Mutational analysis of a minibinder against an RloB family protein

The surface covered by the binder combined helices, strands and loops of an RloB family protein from Longimicrobium, with charged side chains interspersed among nonpolar ones.

The target sequence was MARRDARRDSGRALQRRGPTRDPLPYILVVCEGKVTEPQYINGFKIAHGVTTVRLDIHSSSGNPLGLVERAIELRDESVRDARRADDENLAYDQAWCVVDVDEHPRLDEARALAARSRIELAVSNPCFELWLLLHFADQTGHLSCSAAVTALRRHLSGYDKHLRFGDLANGYEDAVRRARALDKNQEKHGAAGGNPSTGVHGLMECIRQNGQSARLER

The starting minibinder, 65 residues long, was VPKLTKRGLRARIERLAREQLGEDDPQVVEVFFANGPMADDPFTEEEKALAREVLGDDWEDYLER

Co-folded model of the target and the binder:
């Protein structure tokens, strides 16, 4: 039997035939920003030598609900393309949205749609720059997005939405640890997803683990 | 071969290139790993060269547009 289950139960690629190894994961990422998030994710992939995950990155303007709707649309499109080409590997295995809280009153609707549509969310409160800041320093107190950008610029001189992952790379493990600690603290106070918090570590660890897991199994 | 969206055709080119040329092929790495194109970006000249290699000179005929 194939190593992966070929049953059609989730829209993920369920069966791969071939040698003893599974095909590489295909991950959709829909971001609010056109510059910062794509530069970070692509730089991370290159710096960690992750050749075992295929990434498809889209930027979409609009609120978090619109991003989730866009991710669903792209995933459905990928299933249709896979069917038309008779190639199951054209369909995404996972779909993520990277969103900022930043005064969006419809975030709860986006969370609900994502949950029932099996779209993963990487939510940063107040914004993605908090995740970047955690590469350099702790941040436990509430802050605005503009304050997060200001604090980040003390470590990334001239930060203007453009970044080089090399400037952040040494801080990655600390960023994951700090982000996890923020999640625990917010949950402890009944404020899951409160300011400050960021779920970007979940996306990045998903990418890194798939690459490392595939590599180790070779 | 049925027509595909731009994202679908880009994914098909990557799939065929990895399969026919290998995951570590310098052309595959340069196009799909090192550059990291956004799905809605225009096809780069490097992508077009790879598309011609794995799909043939008429590769744009697969595009739904």
């Amino acid at each position: 039997m194939a190593r992966r289950d070929a049953r059609r139960d989730s829209g993920r690629a369920l069966q791969r035939r071939g040698p003893t190894r599974d095909p590489l994961p295909y991950i959709l990422v829909v971001c609010e920003g056109k510059v910062t998030e794509p530069q970070y994710i692509n730089g991370f992939k290159i710096a960690h030598g992750v050749t075992t995950v295929r990434l498809d990155i889209h930027s979409s303007s609009g609120n978090p609900l619109g991003l989730v709707e866009r991710a669903i649309e792209l995933r459905d499109e990928s299933v249709r393309d896979a069917r038309r080409a008779d190639d199951e590997n054209l369909a995404y295995d996972q779909a993520w949205c990277v969103v900022d809280v930043d005064e969006h009153p419809r975030l709860d609707e986006a969370r609900a749609l994502a949950a029932r549509s099996r779209i993963e969310l990487a939510v940063s409160n107040p914004c993605f720059e908090l995740w970047l800041l955690l590469h350099f320093a702790d941040q436990t107190g509430h802050l605005s997005c503009s304050a997060a950008v200001t604090a980040l610029r003390r470590h990334l001189s001239g930060y203007d939405k453009h970044l080089r992952f090399g400037d952040l790379a040494n801080g990655y493990e600390d960023a994951v640890r700090r982000a996890r600690a923020l999640d625990k603290n917010q949950e402890k106070h009944g404020a899951a997803g409160g300011n400050p918090s960021t779920g970007v570590h979940g996306l990045m660890e998903c990418i890194r683990q798939n690459g490392q897991s595939a590599r180790l199994e070779r | 071969v049925p027509k595909l969206t731009k994202r679908g055709l880009r994914a098909r080119i990557e799939r065929l290139a990895r399969e026919q040329l290998g995951e570590d092929d310098p052309q595959v790495v340069e196009v799909f790993f090192a550059n990291g194109p956004m799905a809605d970006d225009p096809f780069t000249e490097e992508e077009k060269a790879l598309a011609r290699e794995v799909l043939g000179d008429d590769w744009e005929d697969y595009l739904e547009r």

All structures and effects on binding were computed, and none was measured. A script chose the mutations, and each variant was built on and compared with the current lead, the best design up to that point. Below, target residues are identified as such, and all others belong to the binder.

The first variant, Glu14→Phe/Met38→Asn, ranked higher than the starting design and became the current lead. In the first helix, Phe14 kept the glutamate's contact with target Arg54 and also reached target Leu24, plausibly covering more nonpolar surface. Loop residue Met38 had rested against target Pro38 and Ile57, whereas asparagine only grazed the latter. Neither mutation could be credited separately.

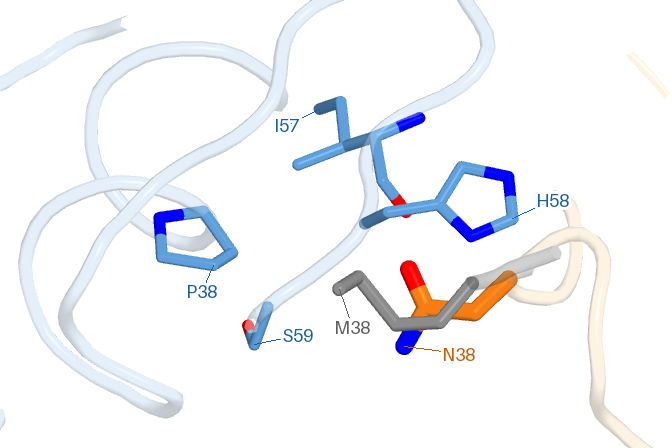
Met38→Asn is shown with target Pro38, Ile57, His58 and Ser59, with the old side chain gray, the new one orange and target residues blue. Each close-up shows one of several predicted models, with close polar atoms joined by dashes; only those that persist from model to model count as bonds in the text.

Thr5→His/Glu23→Trp ranked far lower and was discarded. Of these loop residues, Thr5 had hydrogen-bonded to target Asp81, while Glu23 had made only marginal contacts. Loss of the threonine was thus the likelier cause, but the variant could not be placed reliably on the target.

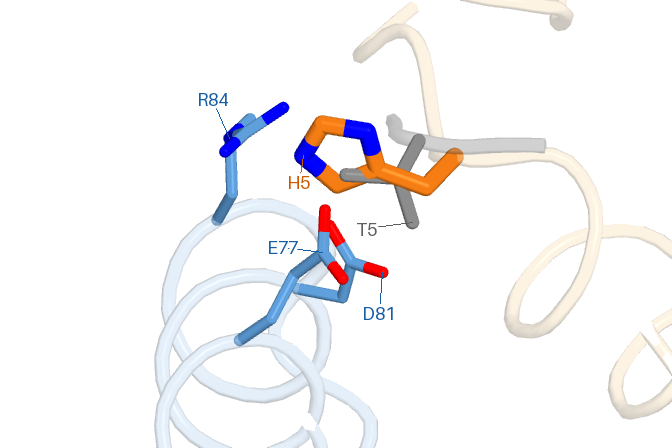
Thr5→His is shown with target Glu77, Asp81 and Arg84.

Leu4→His alone underperformed severely in silico. This loop leucine had lain against target Asp81, Ala85 and Leu90. No dependable binding geometry emerged with histidine, whose polar ring may have been ill suited to that partly nonpolar patch.

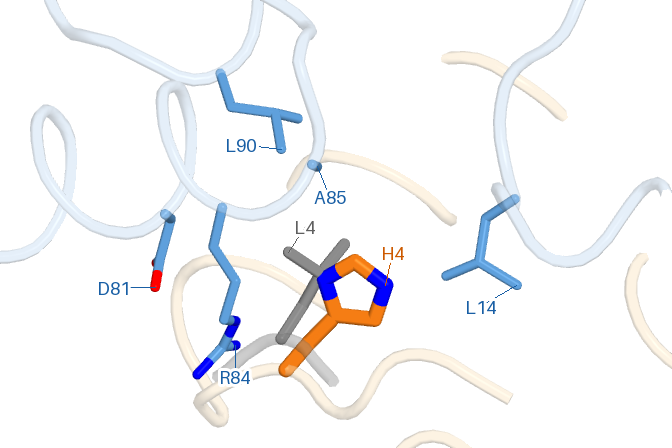
Leu4→His appears beside target Asp81, Arg84, Ala85 and Leu90.

The predicted effect of Ala39→Pro was positive, and the mutation was retained. Contact at this loop position moved from His58 to Asp56 along a target strand. Because proline restricts the backbone, it may have held the loop in a shape suited to that strand.

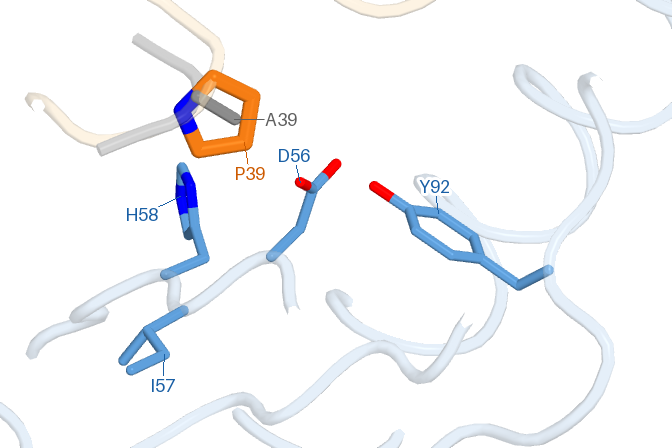
Ala39→Pro is drawn with target Asp56, Ile57, His58 and Tyr92.

Glu19→Asp was inferior by the score. The glutamate, in the first helix, had only brushed target Arg8, and the shorter aspartate made no lasting contact. The binder shifted and Phe32 lost its packing against target Lys45 and Thr51, changes that the local contacts did not explain.

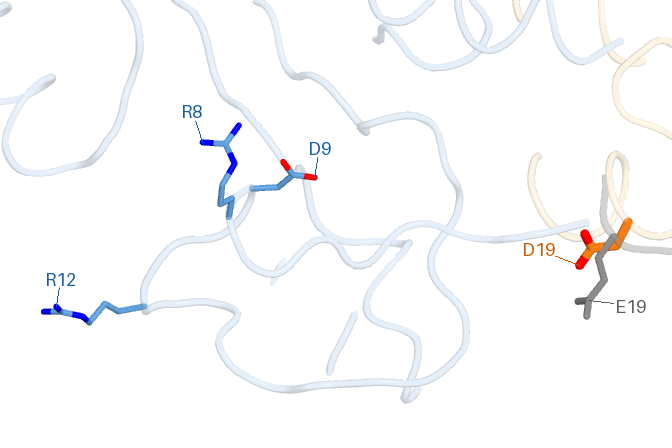
Glu19→Asp is shown with target Arg8, Asp9 and Arg12.

Arg7→Tyr/Ala11→Gln/Asp40→Glu was predicted to destabilize the complex greatly. From the first helix, Arg7 had formed a salt bridge with target Asp81 and hydrogen bonds to target Tyr26 and the backbone of target Leu90. Tyrosine instead met target Leu74 and Glu77, and the binder moved. Gln11 added a hydrogen bond to the backbone of target Asn89, while Glu40 lost the aspartate's faint contacts. Removal of the arginine network probably mattered most.

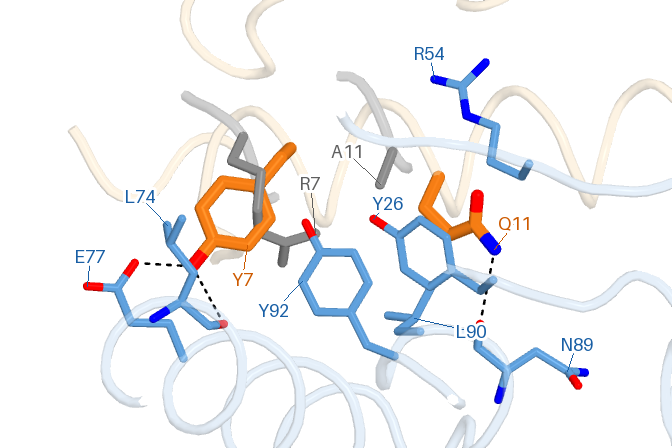
Arg7→Tyr/Ala11→Gln is shown among target Tyr26, Leu74, Glu77, Asn89 and Leu90.

Arg12→Tyr/Phe33→Asn/Asn35→Asp outperformed the current lead in silico and replaced it. In the first helix, Tyr12 gave up a salt bridge with target Asp87 but lay against target Ala85 as well as Leu90, nonpolar partners suited to an aromatic ring. In the second helix, Asn33 lost most of the phenylalanine's contact with target Ile46 and Thr51, while loop residue Asp35 settled against target Asn42.

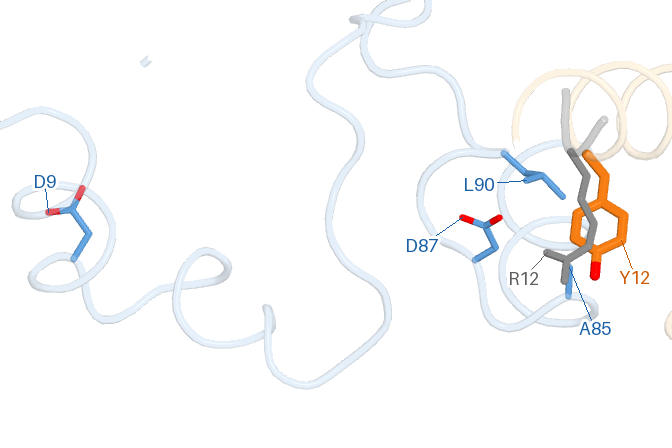
Arg12→Tyr appears with target Ala85, Asp87 and Leu90.

Against this new lead, Ala11→Arg/Arg15→Tyr/Arg18→Trp ranked lower. These first-helix mutations added hydrogen bonds to target Leu24 and Asn89, but removed the salt bridges from Arg15 to target Asp87 and from Arg18 to target Asp22. The binder also shifted. The acidic target loops may have been better matched by positive charges than by aromatic rings.

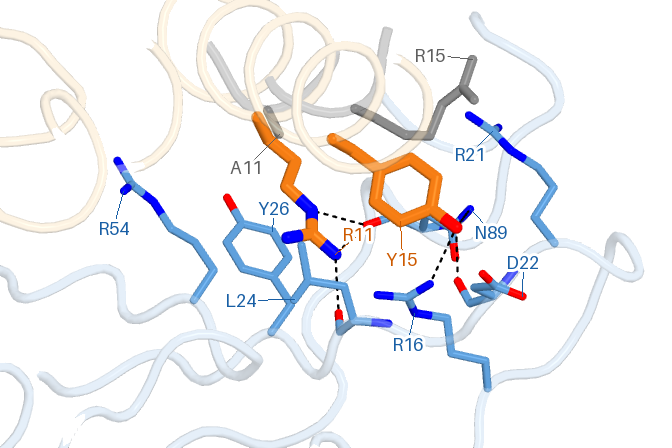
Ala11→Arg/Arg15→Tyr is drawn with target Asp22, Leu24, Tyr26 and Asn89.

For Phe14→Gln/Gly36→Leu, the predicted effect was negative. Glutamine did not maintain the ring's contact with target Arg54. Leu36 reached target Leu55 and Ile57 but lacked the loop glycine's backbone hydrogen bond to target Asn42. Either loss could have been responsible.

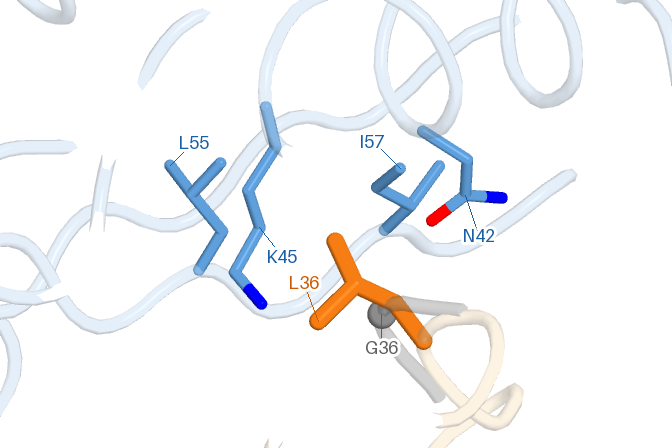
Gly36→Leu is shown with target Asn42, Lys45, Leu55 and Ile57.

Gly8→Arg/Phe14→Glu/Asp35→Asn was far inferior by the score, and its placement on the target was uncertain. The backbone of Gly8, in the first helix, had hydrogen-bonded to target Asp81, an approach that may have left little room for arginine. The accompanying mutations, facing target Arg54 and Asn42, could also have contributed.

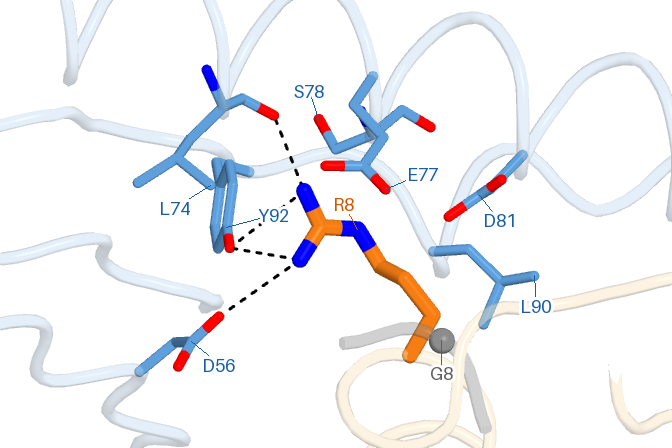
Gly8→Arg appears among target Glu77, Ser78, Asp81, Leu90 and Tyr92.

Phe14→Met/Asn38→Arg underperformed in silico. Neither new residue engaged the target steadily. Packing on target Arg54 was lost at position 14, as were the hydrogen bonds that Asn38 made in the current lead with target His58 and the backbone of target Ile57. A compact polar residue may have fitted this strand better than a long, charged one.

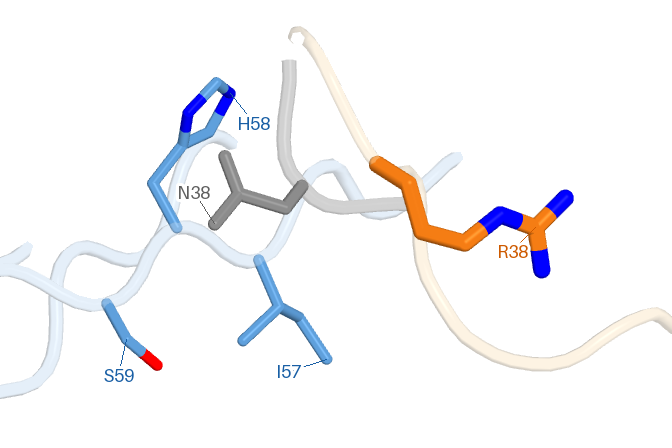
Asn38→Arg is drawn beside target Ile57, His58 and Ser59.

The reversion Tyr12→Arg ranked far lower. It restored the salt bridge with target Asp87 but gave up contact with target Ala85, and Arg7 lost its hydrogen bond to target Tyr92. This single mutation isolated the value of Tyr12 and suggested that aromatic packing mattered more here than charge pairing.

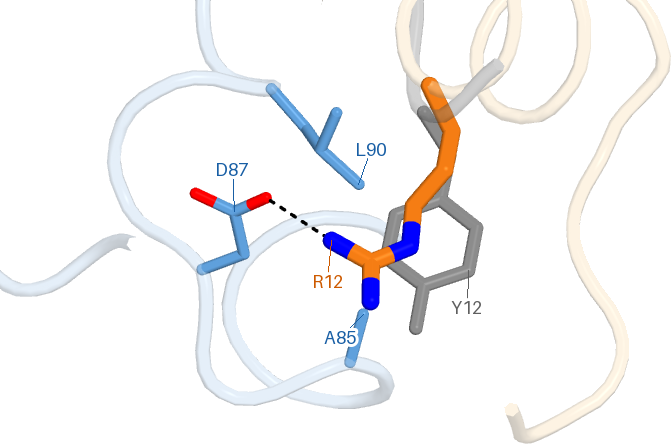
Tyr12→Arg is shown with target Ala85, Asp87 and Leu90.

A large destabilization of the complex was predicted for Leu4→Phe/Arg7→His. Phe4 reached target Ala85 and Leu90, but His7, although still beside target Tyr92, lacked the arginine's bonds to target Asp81, Tyr26 and Leu90. Histidine, shorter and mostly neutral, was presumably unable to bridge those partners.

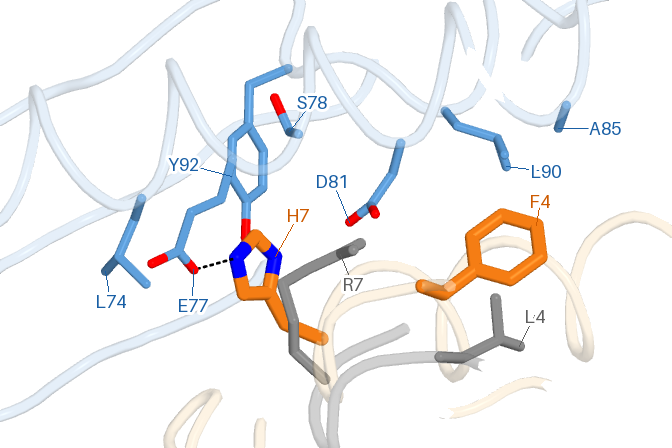
Leu4→Phe/Arg7→His appears with target Glu77, Asp81, Ala85, Leu90 and Tyr92.

Pro2→Val/Thr5→Met/Ala34→Gln had a strongly negative predicted effect. Methionine, lacking a hydroxyl, kept none of the threonine's hydrogen bonds to target Glu77 and Asp81, and the binder moved. Val2 retained the proline's contact with target Arg84 but not with target Ala85, while loop position 34 remained peripheral.

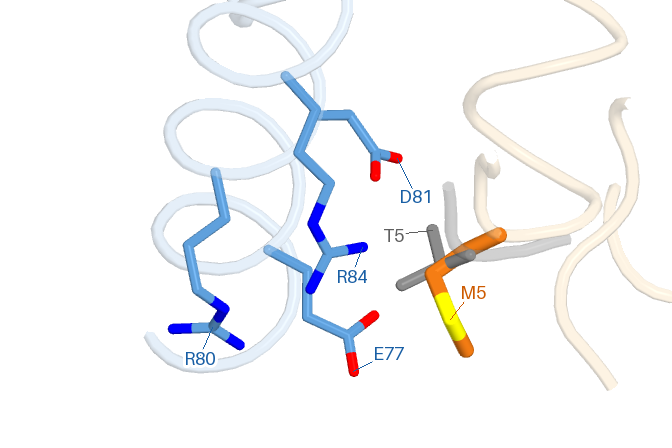
Thr5→Met is drawn with target Glu77, Arg80, Asp81 and Arg84.

Leu4→Phe/Arg18→Leu ranked far below the current lead. Leu18 stayed against target Leu24 and reached target Arg54, but could not pair with target Asp22. Phe4 still touched target Asp81, yet Thr5 lost its hydrogen bonds to that residue, perhaps because the larger ring displaced the loop.

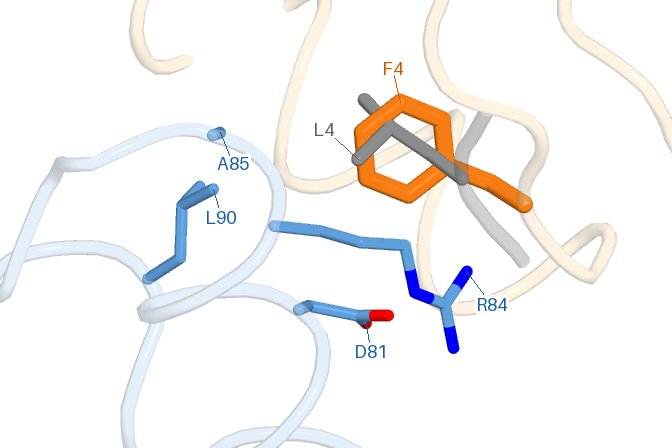
Leu4→Phe is shown beside target Asp81, Arg84, Ala85 and Leu90.

Ala34→Gln alone left the ranking essentially unchanged and was not adopted. Both side chains merely skimmed target Lys45. The earlier penalty for Pro2→Val/Thr5→Met/Ala34→Gln therefore probably arose at position 2, position 5 or both.

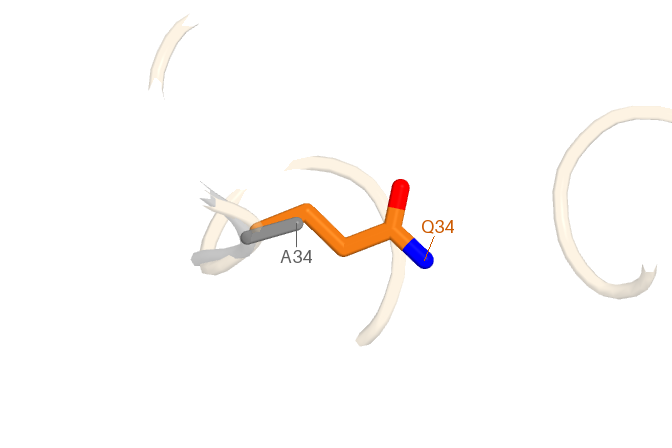
Ala34→Gln is shown with no target residue near enough to be drawn.

The best design overall carried Arg12→Tyr/Glu14→Phe/Phe33→Asn/Asn35→Asp/Met38→Asn/Ala39→Pro. It ranked far higher than the starting design, and its interface was predicted with confidence.

Its sequence was VPKLTKRGLRAYIFRLAREQLGEDDPQVVEVFNADGPNPDDPFTEEEKALAREVLGDDWEDYLER

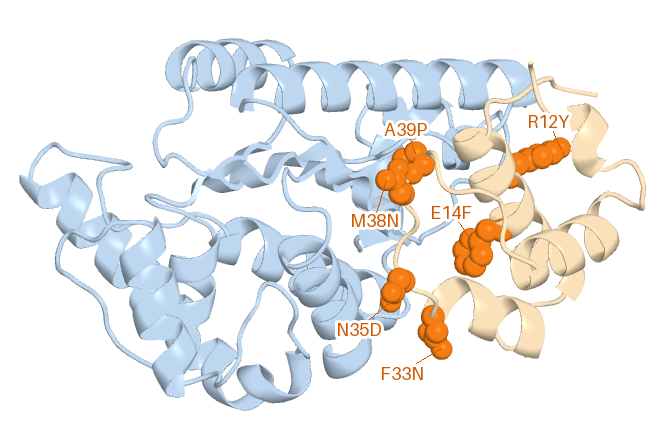
The final complex is shown with the target pale blue, the binder pale orange and the side chains that differ from the start as orange spheres.

Taken together, the predictions favored a binder anchored by its N-terminal loop and first helix around target Asp81, Ala85 and Leu90. Single mutations supported leucine over histidine at position 4 and tyrosine over arginine at position 12. Combined mutations suggested, less directly, a small hydrogen-bonding threonine at 5, a long cationic arginine at 7, glycine at 8, an aromatic ring at 14 against target Arg54, and arginines at 15 and 18 facing target aspartates.

Across the rest of the modelled site, Phe32 supplied broad packing, and the loop from Asp35 to Asp40 ran past target Asn42 and along the target strand containing Ile57. There the predictions favored proline at 39 and, more tentatively, glycine at 36 and asparagine at 38. They disfavored shortening Glu19, placing rings or bulkier side chains at positions 4, 5 and 8, and trading the polar networks of Thr5 and Arg7 for additional packing.